A phenylalanine on a long helix is the landmark of this site, sitting among nonpolar side chains with charged residues around the edges. The target is an ArsR family transcriptional regulator from the Asgard group, or possibly one domain of it.

Target sequence: MSMRKEILEVSEIFKALSDPTRLRLIRLLASNMEEKLCVVDLAAKLGVSQPATSQHLKILKNVNILYSKKERPKIYYFLNLVEFRRQKKLVDKLYDFAFTRCSQGGQCEECPFRDDCEDVIIE

Starting binder, an 83-residue minibinder: DNDDFRELFEHFMKFFETVFEFIDDEEEKKEVGERREQVDEEVAEIFEQFENNPSENNDWFILRGLLGIMWSAMKLFIELIES

Structure prediction before any mutation:
């Protein structure tokens, strides 16, 4: 099983989340899940220009953290909660992969974290 | 391979720094800041230990260390979003 795609996907997700304005945008959508919010609404709530807000929305949409719905003449943005949970599980999968590879190929004597393989790194 | 893990970690560290800047609560910010400093020290020790002793098994120890750090930081971030 190749983990390269998963590693690159998680890397892109972290890259997309590495902006304070994008974190505020996510928080706004999470706090207002009952509402339909377009770029004008989000820009006003963020105190950021509409072009900058649109670019942030595009970046988050490209990694599937958001999705949009076109209801002419406006486009509304929503948190992709199913995808967010999948992305959390993807990070968990990388963590488990490291333990699996350690069990199959790594030697506990070479481990700097003391060699109870199942529990040394966790907690 | 090793380059992929390094890139993942670099983007993770930038994300972690961003979460630190995002936190308003001073107790949470202090906790994350202390963890940030621990992360820097642990990473430096990991790379120093294994850069002078290249081995295919070093990739596994580096991965375990980095993923453990990432796991802990992701748990903290999830708590912040859900609150």
């Amino acid at each position: 099983m190749s983990m390269r795609k998963e590693i690159l996907e998680v890397s892109e997700i972290f890259k997309a989340l590495s902006d304070p304005t994008r974190l505020r945008l996510i928080r706004l959508l999470a706090s207002n899940m009952e509402e339909k919010l377009c770029v004008v609404d989000l820009a006003a709530k963020l105190g950021v220009s509409q072009p900058a807000t649109s670019q942030h929305l595009k970046i988050l949409k490209n990694v599937n953290i958001l999705y949009s719905k076109k209801e002419r003449p406006k486009i509304y943005y929503f948190l992709n909660l199913v995808e967010f949970r999948r992305q959390k599980k993807l990070v968990d999968k990388l963590y488990d992969f490291a333990f699996t590879r350690c069990s199959q190929g790594g030697q506990c004597e070479e481990c700097p974290f003391r060699d109870d393989c199942e529990d040394v790194i966790i907690e | 391979d090793n380059d992929d893990f390094r890139e993942l970690f670099e983007h993770f560290m930038k994300f972690f720094e961003t979460v630190f800047e995002f936190i308003d609560d001073e107790e949470e910010k202090k906790e994350v800041g202390e963890r940030r400093e621990q992360v820097d020290e642990e990473v430096a020790e990991i790379f120093e230990q294994f850069e002078n002793n290249p081995s295919e098994n070093n990739d596994w120890f580096i991965l375990r260390g980095l993923l453990g750090i990432m796991w802990s930081a992701m748990k903290l971030f999830i708590e912040l979003i859900e609150s």

All structures were computed, and every change in binding reflects how a structure prediction rated the interface, with nothing measured. Each variant was built on the best design so far, and all mutations were in the binder.

The first variant was Met70→Tyr in helix 3, where the methionine lay against target Phe14. It was flagged for a predicted loss of affinity. No reliable binding arrangement emerged, perhaps because a rigid ring could not fit where the flexible chain had.

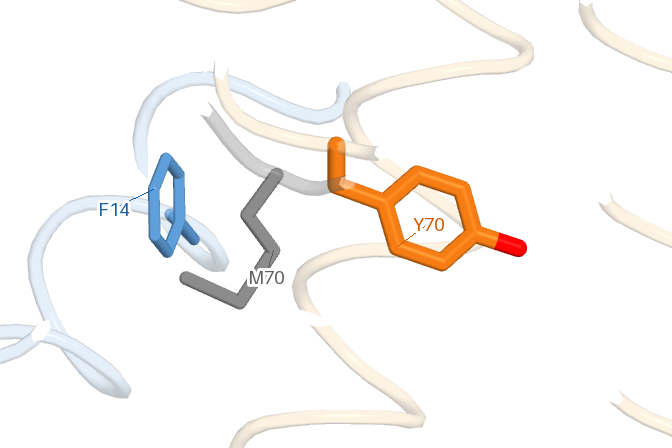
Met70→Tyr beside target Phe14, with the old side chain gray, the new one orange and target residues blue. Only one of the repeated predictions is pictured each time, with dashes for its possible hydrogen bonds; some don't hold up in repeat predictions, and the text doesn't count them.

Next came Glu7→Lys in helix 1 and Phe61→Met in helix 3. Glu7 sat near the like-charged target Glu12, and Phe61 grazed target Gln107. With both changes, the predicted grip was about as tight as before, so neither was kept. Lys7 only brushed target Ser11, and Met61 found no lasting partner. Relieving the repulsion brought no evident benefit in this pairing.

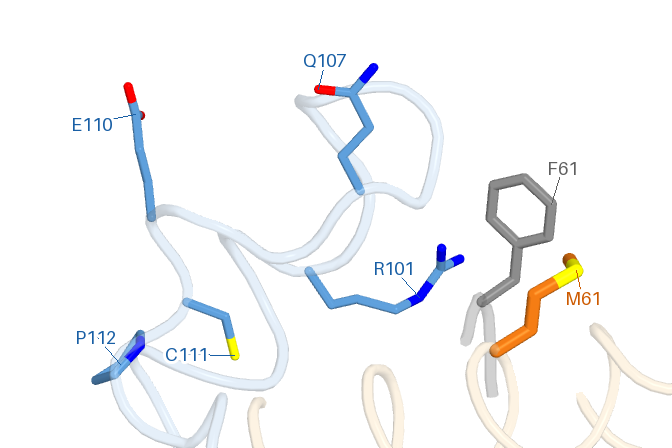
Phe61→Met with target Arg101, Gln107, Glu110, Cys111 and Pro112.

Asp1→Ser at the N-terminus was paired with Leu63→Ile in helix 3. Neither original residue touched the target consistently. The variant was expected to bind more strongly and became the best design so far. The binder shifted, but the new residues also lacked stable contacts, leaving the gain unexplained.

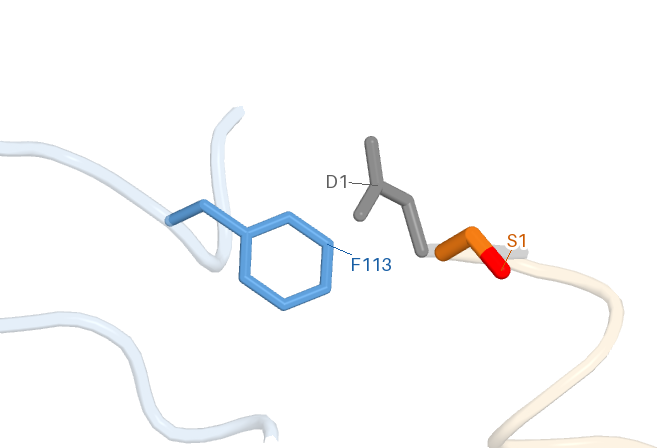
Asp1→Ser with target Phe113.

Ser1→Gly, still without a regular partner, accompanied Phe22→Tyr in helix 1, where the ring rested on target Leu23, Arg24 and Arg27. The prediction pointed to lower affinity, and the pair was dropped. Tyr22 kept the first two partners but lost Arg27. Its hydroxyl may have disturbed the fit, although a more flexible terminus could have contributed.

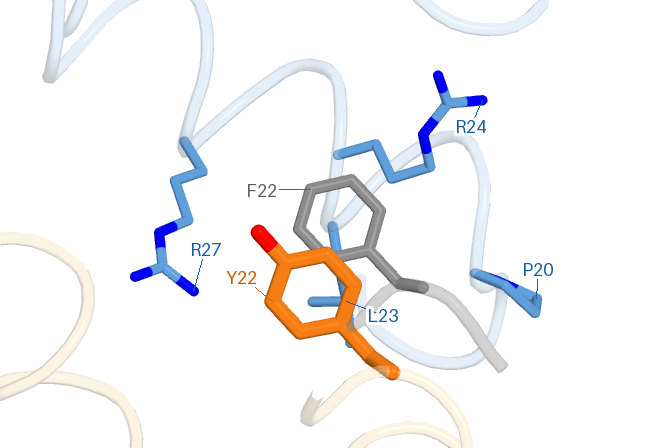
Phe22→Tyr with target Pro20, Leu23, Arg24 and Arg27.

Val19→Thr and Gly68→His changed lightly engaged positions: Val19 in helix 1 skimmed target Leu23, and Gly68 in helix 3 skimmed target Tyr95 and Phe99. The modelled grip loosened, and both were discarded. Thr19 still grazed Leu23, while His68 packed against Tyr95 and hydrogen-bonded to it. That bond may not have repaid the cost of added bulk at 68 or polarity at 19.

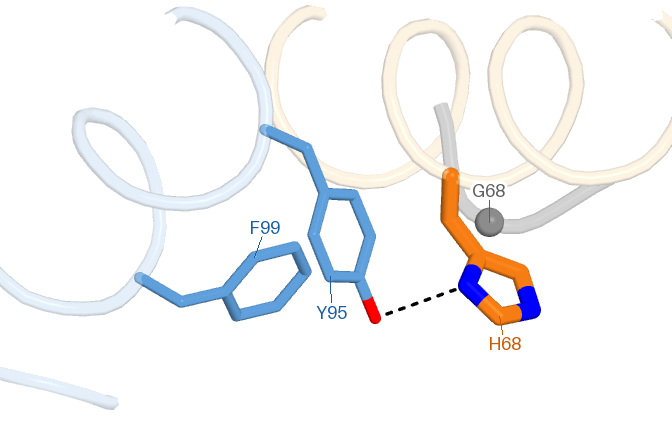
Gly68→His with target Tyr95 and Phe99.

Trp71→Lys replaced a helix 3 ring that hydrogen-bonded to target Asp92 and leaned on target Tyr95. Predicted binding was far stronger than for the best design so far, and the mutation was carried forward. Lys71 packed against both residues, and the binder repositioned. Its Glu28 gained a salt bridge to target Arg27, and its Leu67 and Met74 reached target Tyr95 and Gln87, respectively, while Met70 left target Phe14. A slimmer, positive side chain beside the aspartate plausibly let the helix seat better.

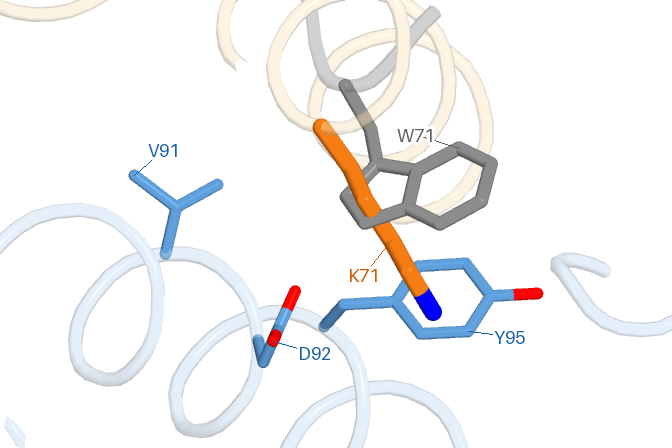
Trp71→Lys with target Val91, Asp92 and Tyr95.

Arg64→Glu and Leu80→Tyr both fell in helix 3. Arg64 packed on target Ala98 and Phe99, and Leu80 had a backbone hydrogen bond with target Arg27. This pair was flagged for a large predicted drop in affinity and set aside. Tyr80 preserved the bond, but Glu64 lost Ala98, and binder Glu28 lost its salt bridge. A shorter, negative side chain may have been unwelcome near the target's acidic tail, though the tyrosine could share responsibility.

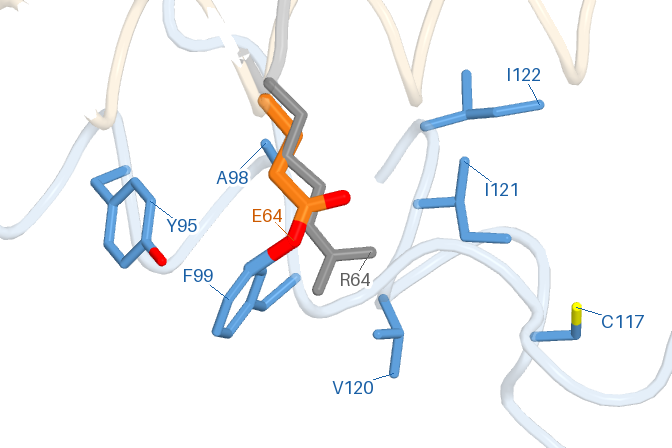
Arg64→Glu with target Tyr95, Ala98, Phe99 and residues of the C-terminal tail.

Phe5→Ala and Phe12→Gln removed rings that touched target Ile7 from the opening loop and target Phe14 from helix 1, respectively. The binder was then predicted to hold on far more loosely, and the variant was rejected. It had no dependable docked structure. Losing so much nonpolar surface probably undermined the interface or the fold, but the two effects could not be separated.

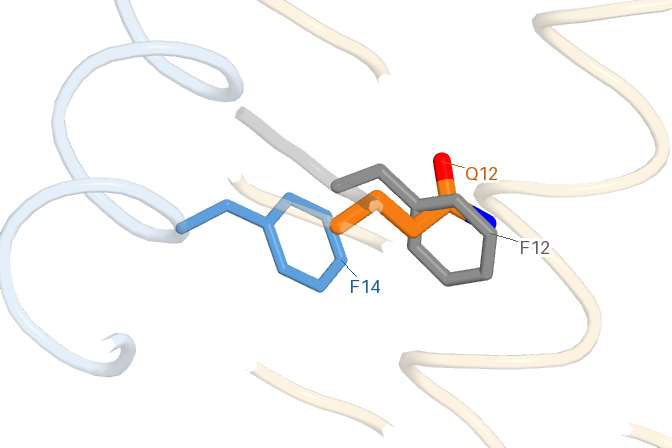
Phe12→Gln with target Phe14.

Asp4→Glu lengthened a loop residue salt-bridged to target Arg4, while Arg64→Gln revisited the contact with target Ala98 and Phe99. Binding was expected to be weaker, so neither stayed. Glu4 retained the bridge, and Gln64 kept both partners and added a hydrogen bond to the Ala98 backbone. The contacts did not explain the decline, although both Arg64 replacements fit a preference for positive charge there.

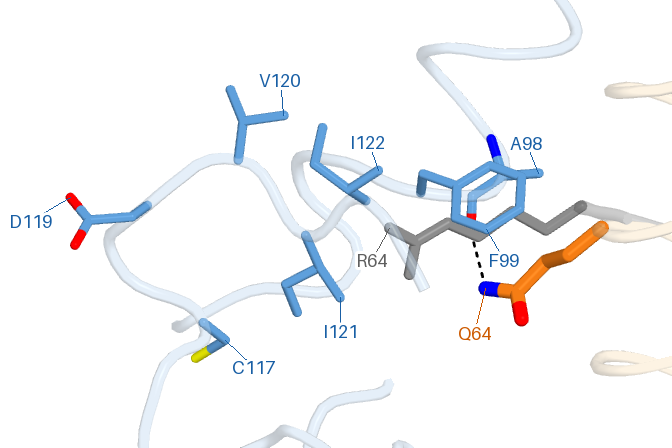
Arg64→Gln with target Ala98, Phe99 and tail residues including Asp119.

Thr18→Asn came with Leu67→Glu. Thr18 in helix 1 lay against target Ser18, Asp19, Pro20 and Leu23, and Leu67 in helix 3 against target Leu94 and Tyr95. Computed affinity fell steeply, and the pair went no further. Asn18 hydrogen-bonded to the backbone of target Ser18, and Glu67 to Tyr95, but Glu67 lost Leu94. The binder moved, breaking its Phe15 backbone bond and Glu28 salt bridge. Charge on a greasy patch was a likely cost, possibly compounded by crowding at 18.

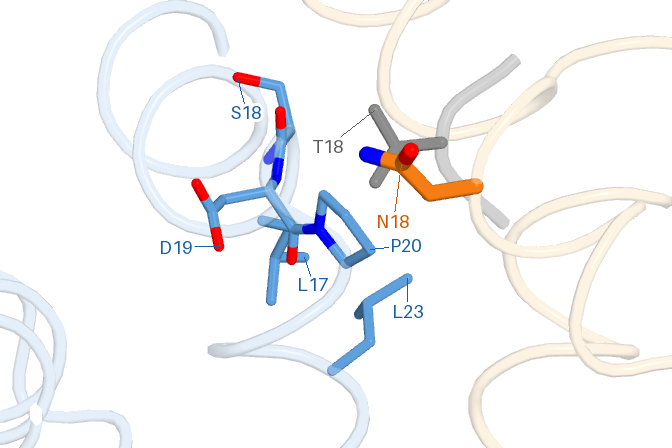
Thr18→Asn with target Leu17, Ser18, Asp19, Pro20 and Leu23.

His11→Asn and Thr18→Ala followed, both in helix 1. His11 packed on target Lys15, and Thr18 had the same partners as before. With these in place, the computed grip tightened, giving a new best design so far. Asn11 hydrogen-bonded to target Ser11, made a backbone bond with target Ser18, and touched target Phe14 and Lys15. Ala18 gave up Leu23, while binder Glu21 and Phe22 reached target Pro20. Smaller side chains may have let the helix settle closer, though neither mutation was tested alone.

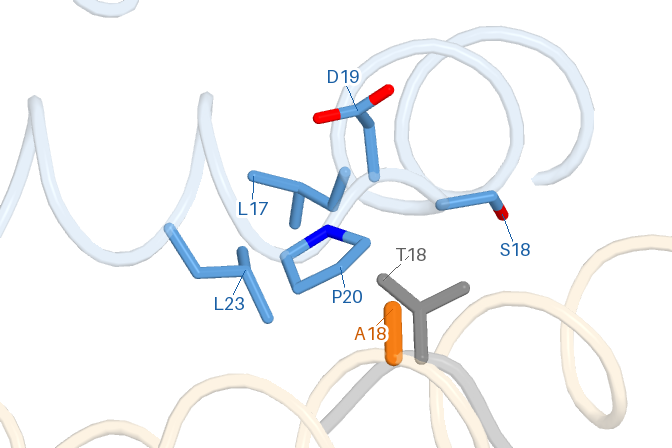
Thr18→Ala with target Leu17, Ser18, Asp19, Pro20 and Leu23.

Asp4→Phe altered a residue that bridged to target Arg4 and touched target Leu8, while Asn58→Leu altered a helix 3 residue with no regular partner. Expected binding was on par with the best design so far, which was retained. The binder shifted, with Phe4 packing on target Arg4 and Ile7 and Leu58 still unengaged. Nonpolar packing may have offset the missing salt bridge.

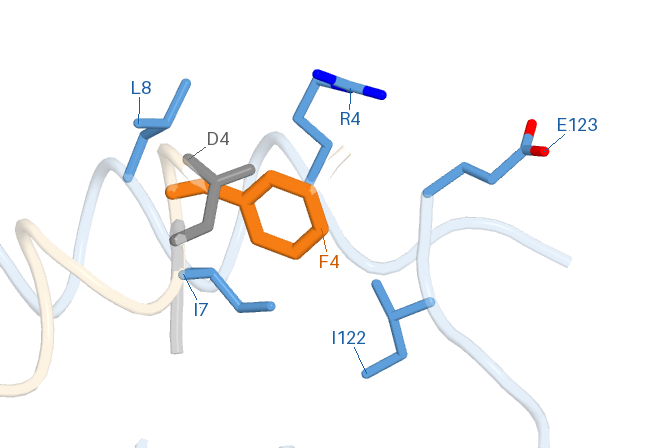
Asp4→Phe with target Arg4, Ile7, Leu8, Ile122 and Glu123.

Glu56→Tyr and Phe77→Met were both in helix 3. Glu56 had no stable contact, whereas Phe77 nestled against target Leu17, Leu23 and Phe84. The variant was predicted to have reduced affinity and was not adopted. Tyr56 grazed target Arg114, Met77 lost steady contact altogether, and the displaced binder gave up several interactions with target Arg27. The ring had probably anchored this end.

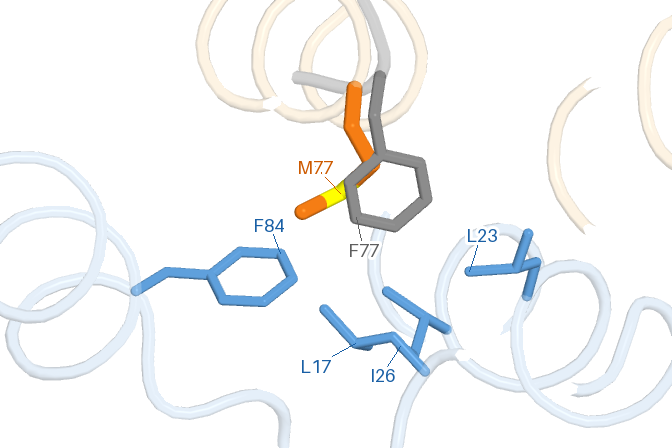
Phe77→Met with target Leu17, Leu23, Ile26 and Phe84.

Leu8→Glu changed a helix 1 residue packed on target Ile7, Val10, Ser11 and Phe14, and Asn57→Asp changed an unengaged one in helix 3. The binder was now predicted to grip more tightly, and both were carried forward. Glu8 lay against target Leu8 and Ser11, while Asp57 stayed free. In the shifted complex, binder Asp3 took over the bridge to target Arg4 from Asp4, and binder Phe5 packed on target Arg4 and Ile7. Glutamate may have favored this rearrangement by turning away from the nonpolar patch.

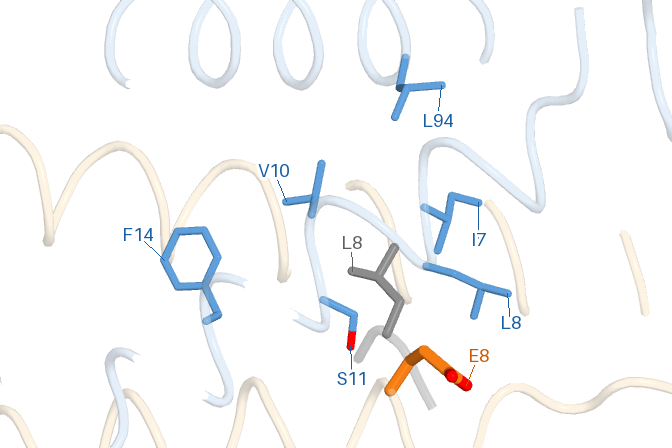
Leu8→Glu with target Ile7, Leu8, Val10, Ser11, Phe14 and Leu94.

Phe15→Tyr in helix 1 and Ala73→Glu in helix 3 changed residues that both touched target Phe14. Phe15 also met target Leu17 and had a backbone bond with target Ser18. Far weaker binding was predicted, and the pair was abandoned. No convincing complex formed, presumably because a hydroxyl, a charge or both were poorly tolerated in this nonpolar center.

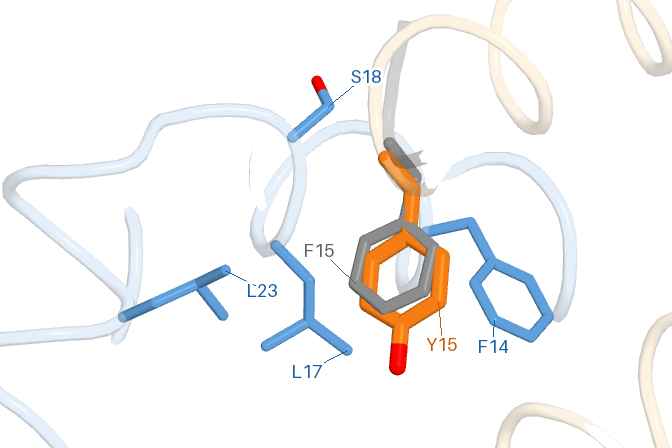
Phe15→Tyr with target Phe14, Leu17, Ser18 and Leu23.

Glu8→Met was combined with Phe77→Ile. Glu8 touched target Leu8 and Ser11, and Phe77 now touched target Phe14, Leu17, Ile26 and Phe84. A loss of affinity was predicted, so neither was kept. Met8 recovered the earlier leucine's contacts and added target Leu94, but the opening loop's rearrangement was undone. Ile77 disengaged just as methionine had, again suggesting that the position needed its ring.

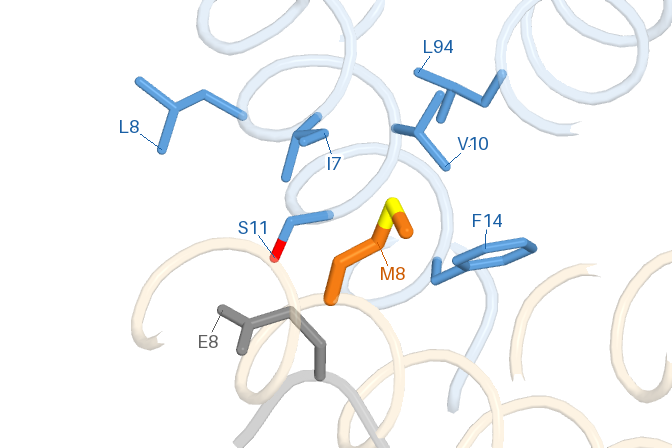
Glu8→Met with target Ile7, Leu8, Val10, Ser11, Phe14 and Leu94.

The best design overall carried Asp1→Ser, Leu8→Glu, His11→Asn, Thr18→Ala, Asn57→Asp, Leu63→Ile and Trp71→Lys. It had a confidently modelled interface and was predicted to bind far better than the start.

Final sequence: SNDDFREEFENFMKFFEAVFEFIDDEEEKKEVGERREQVDEEVAEIFEQFENNPSEDNDWFIIRGLLGIMKSAMKLFIELIES

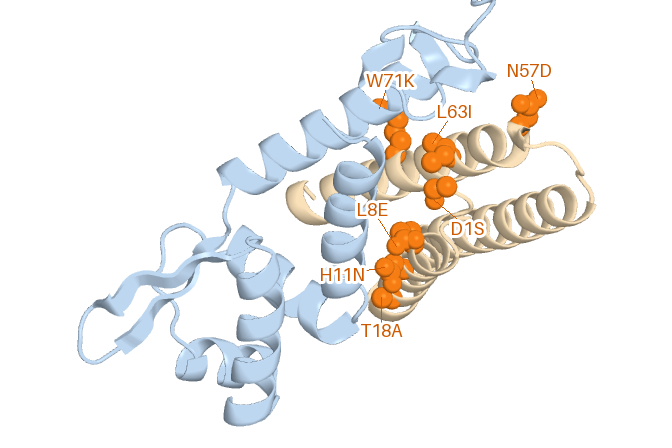
The final complex, with the target pale blue, the binder pale orange and side chains that differ from the start as orange spheres.

The predictions favored a nonpolar core around target Phe14 and Leu17, supplied by binder Phe12, Phe15, Ala73, Met74 and Phe77. Binder Phe22 covered target Leu23, and Leu67 and Met70 extended the packing toward target Ile7. Around that core they favored Asn11 against target Ser11, a small residue at 18, Glu8 alongside an acidic loop residue facing target Arg4, and Arg64 near target Phe99. The clearest single gain came from Lys71, which ended up salt-bridged to target Asp92.

They disfavored a tyrosine at 70 and, with less certainty because those mutations came in pairs, removing core rings, adding hydroxyls to them, or placing acids at 64, 67 and 73. An extra hydrogen bond did not by itself signal a better design, so the fit of the whole binder was the better guide.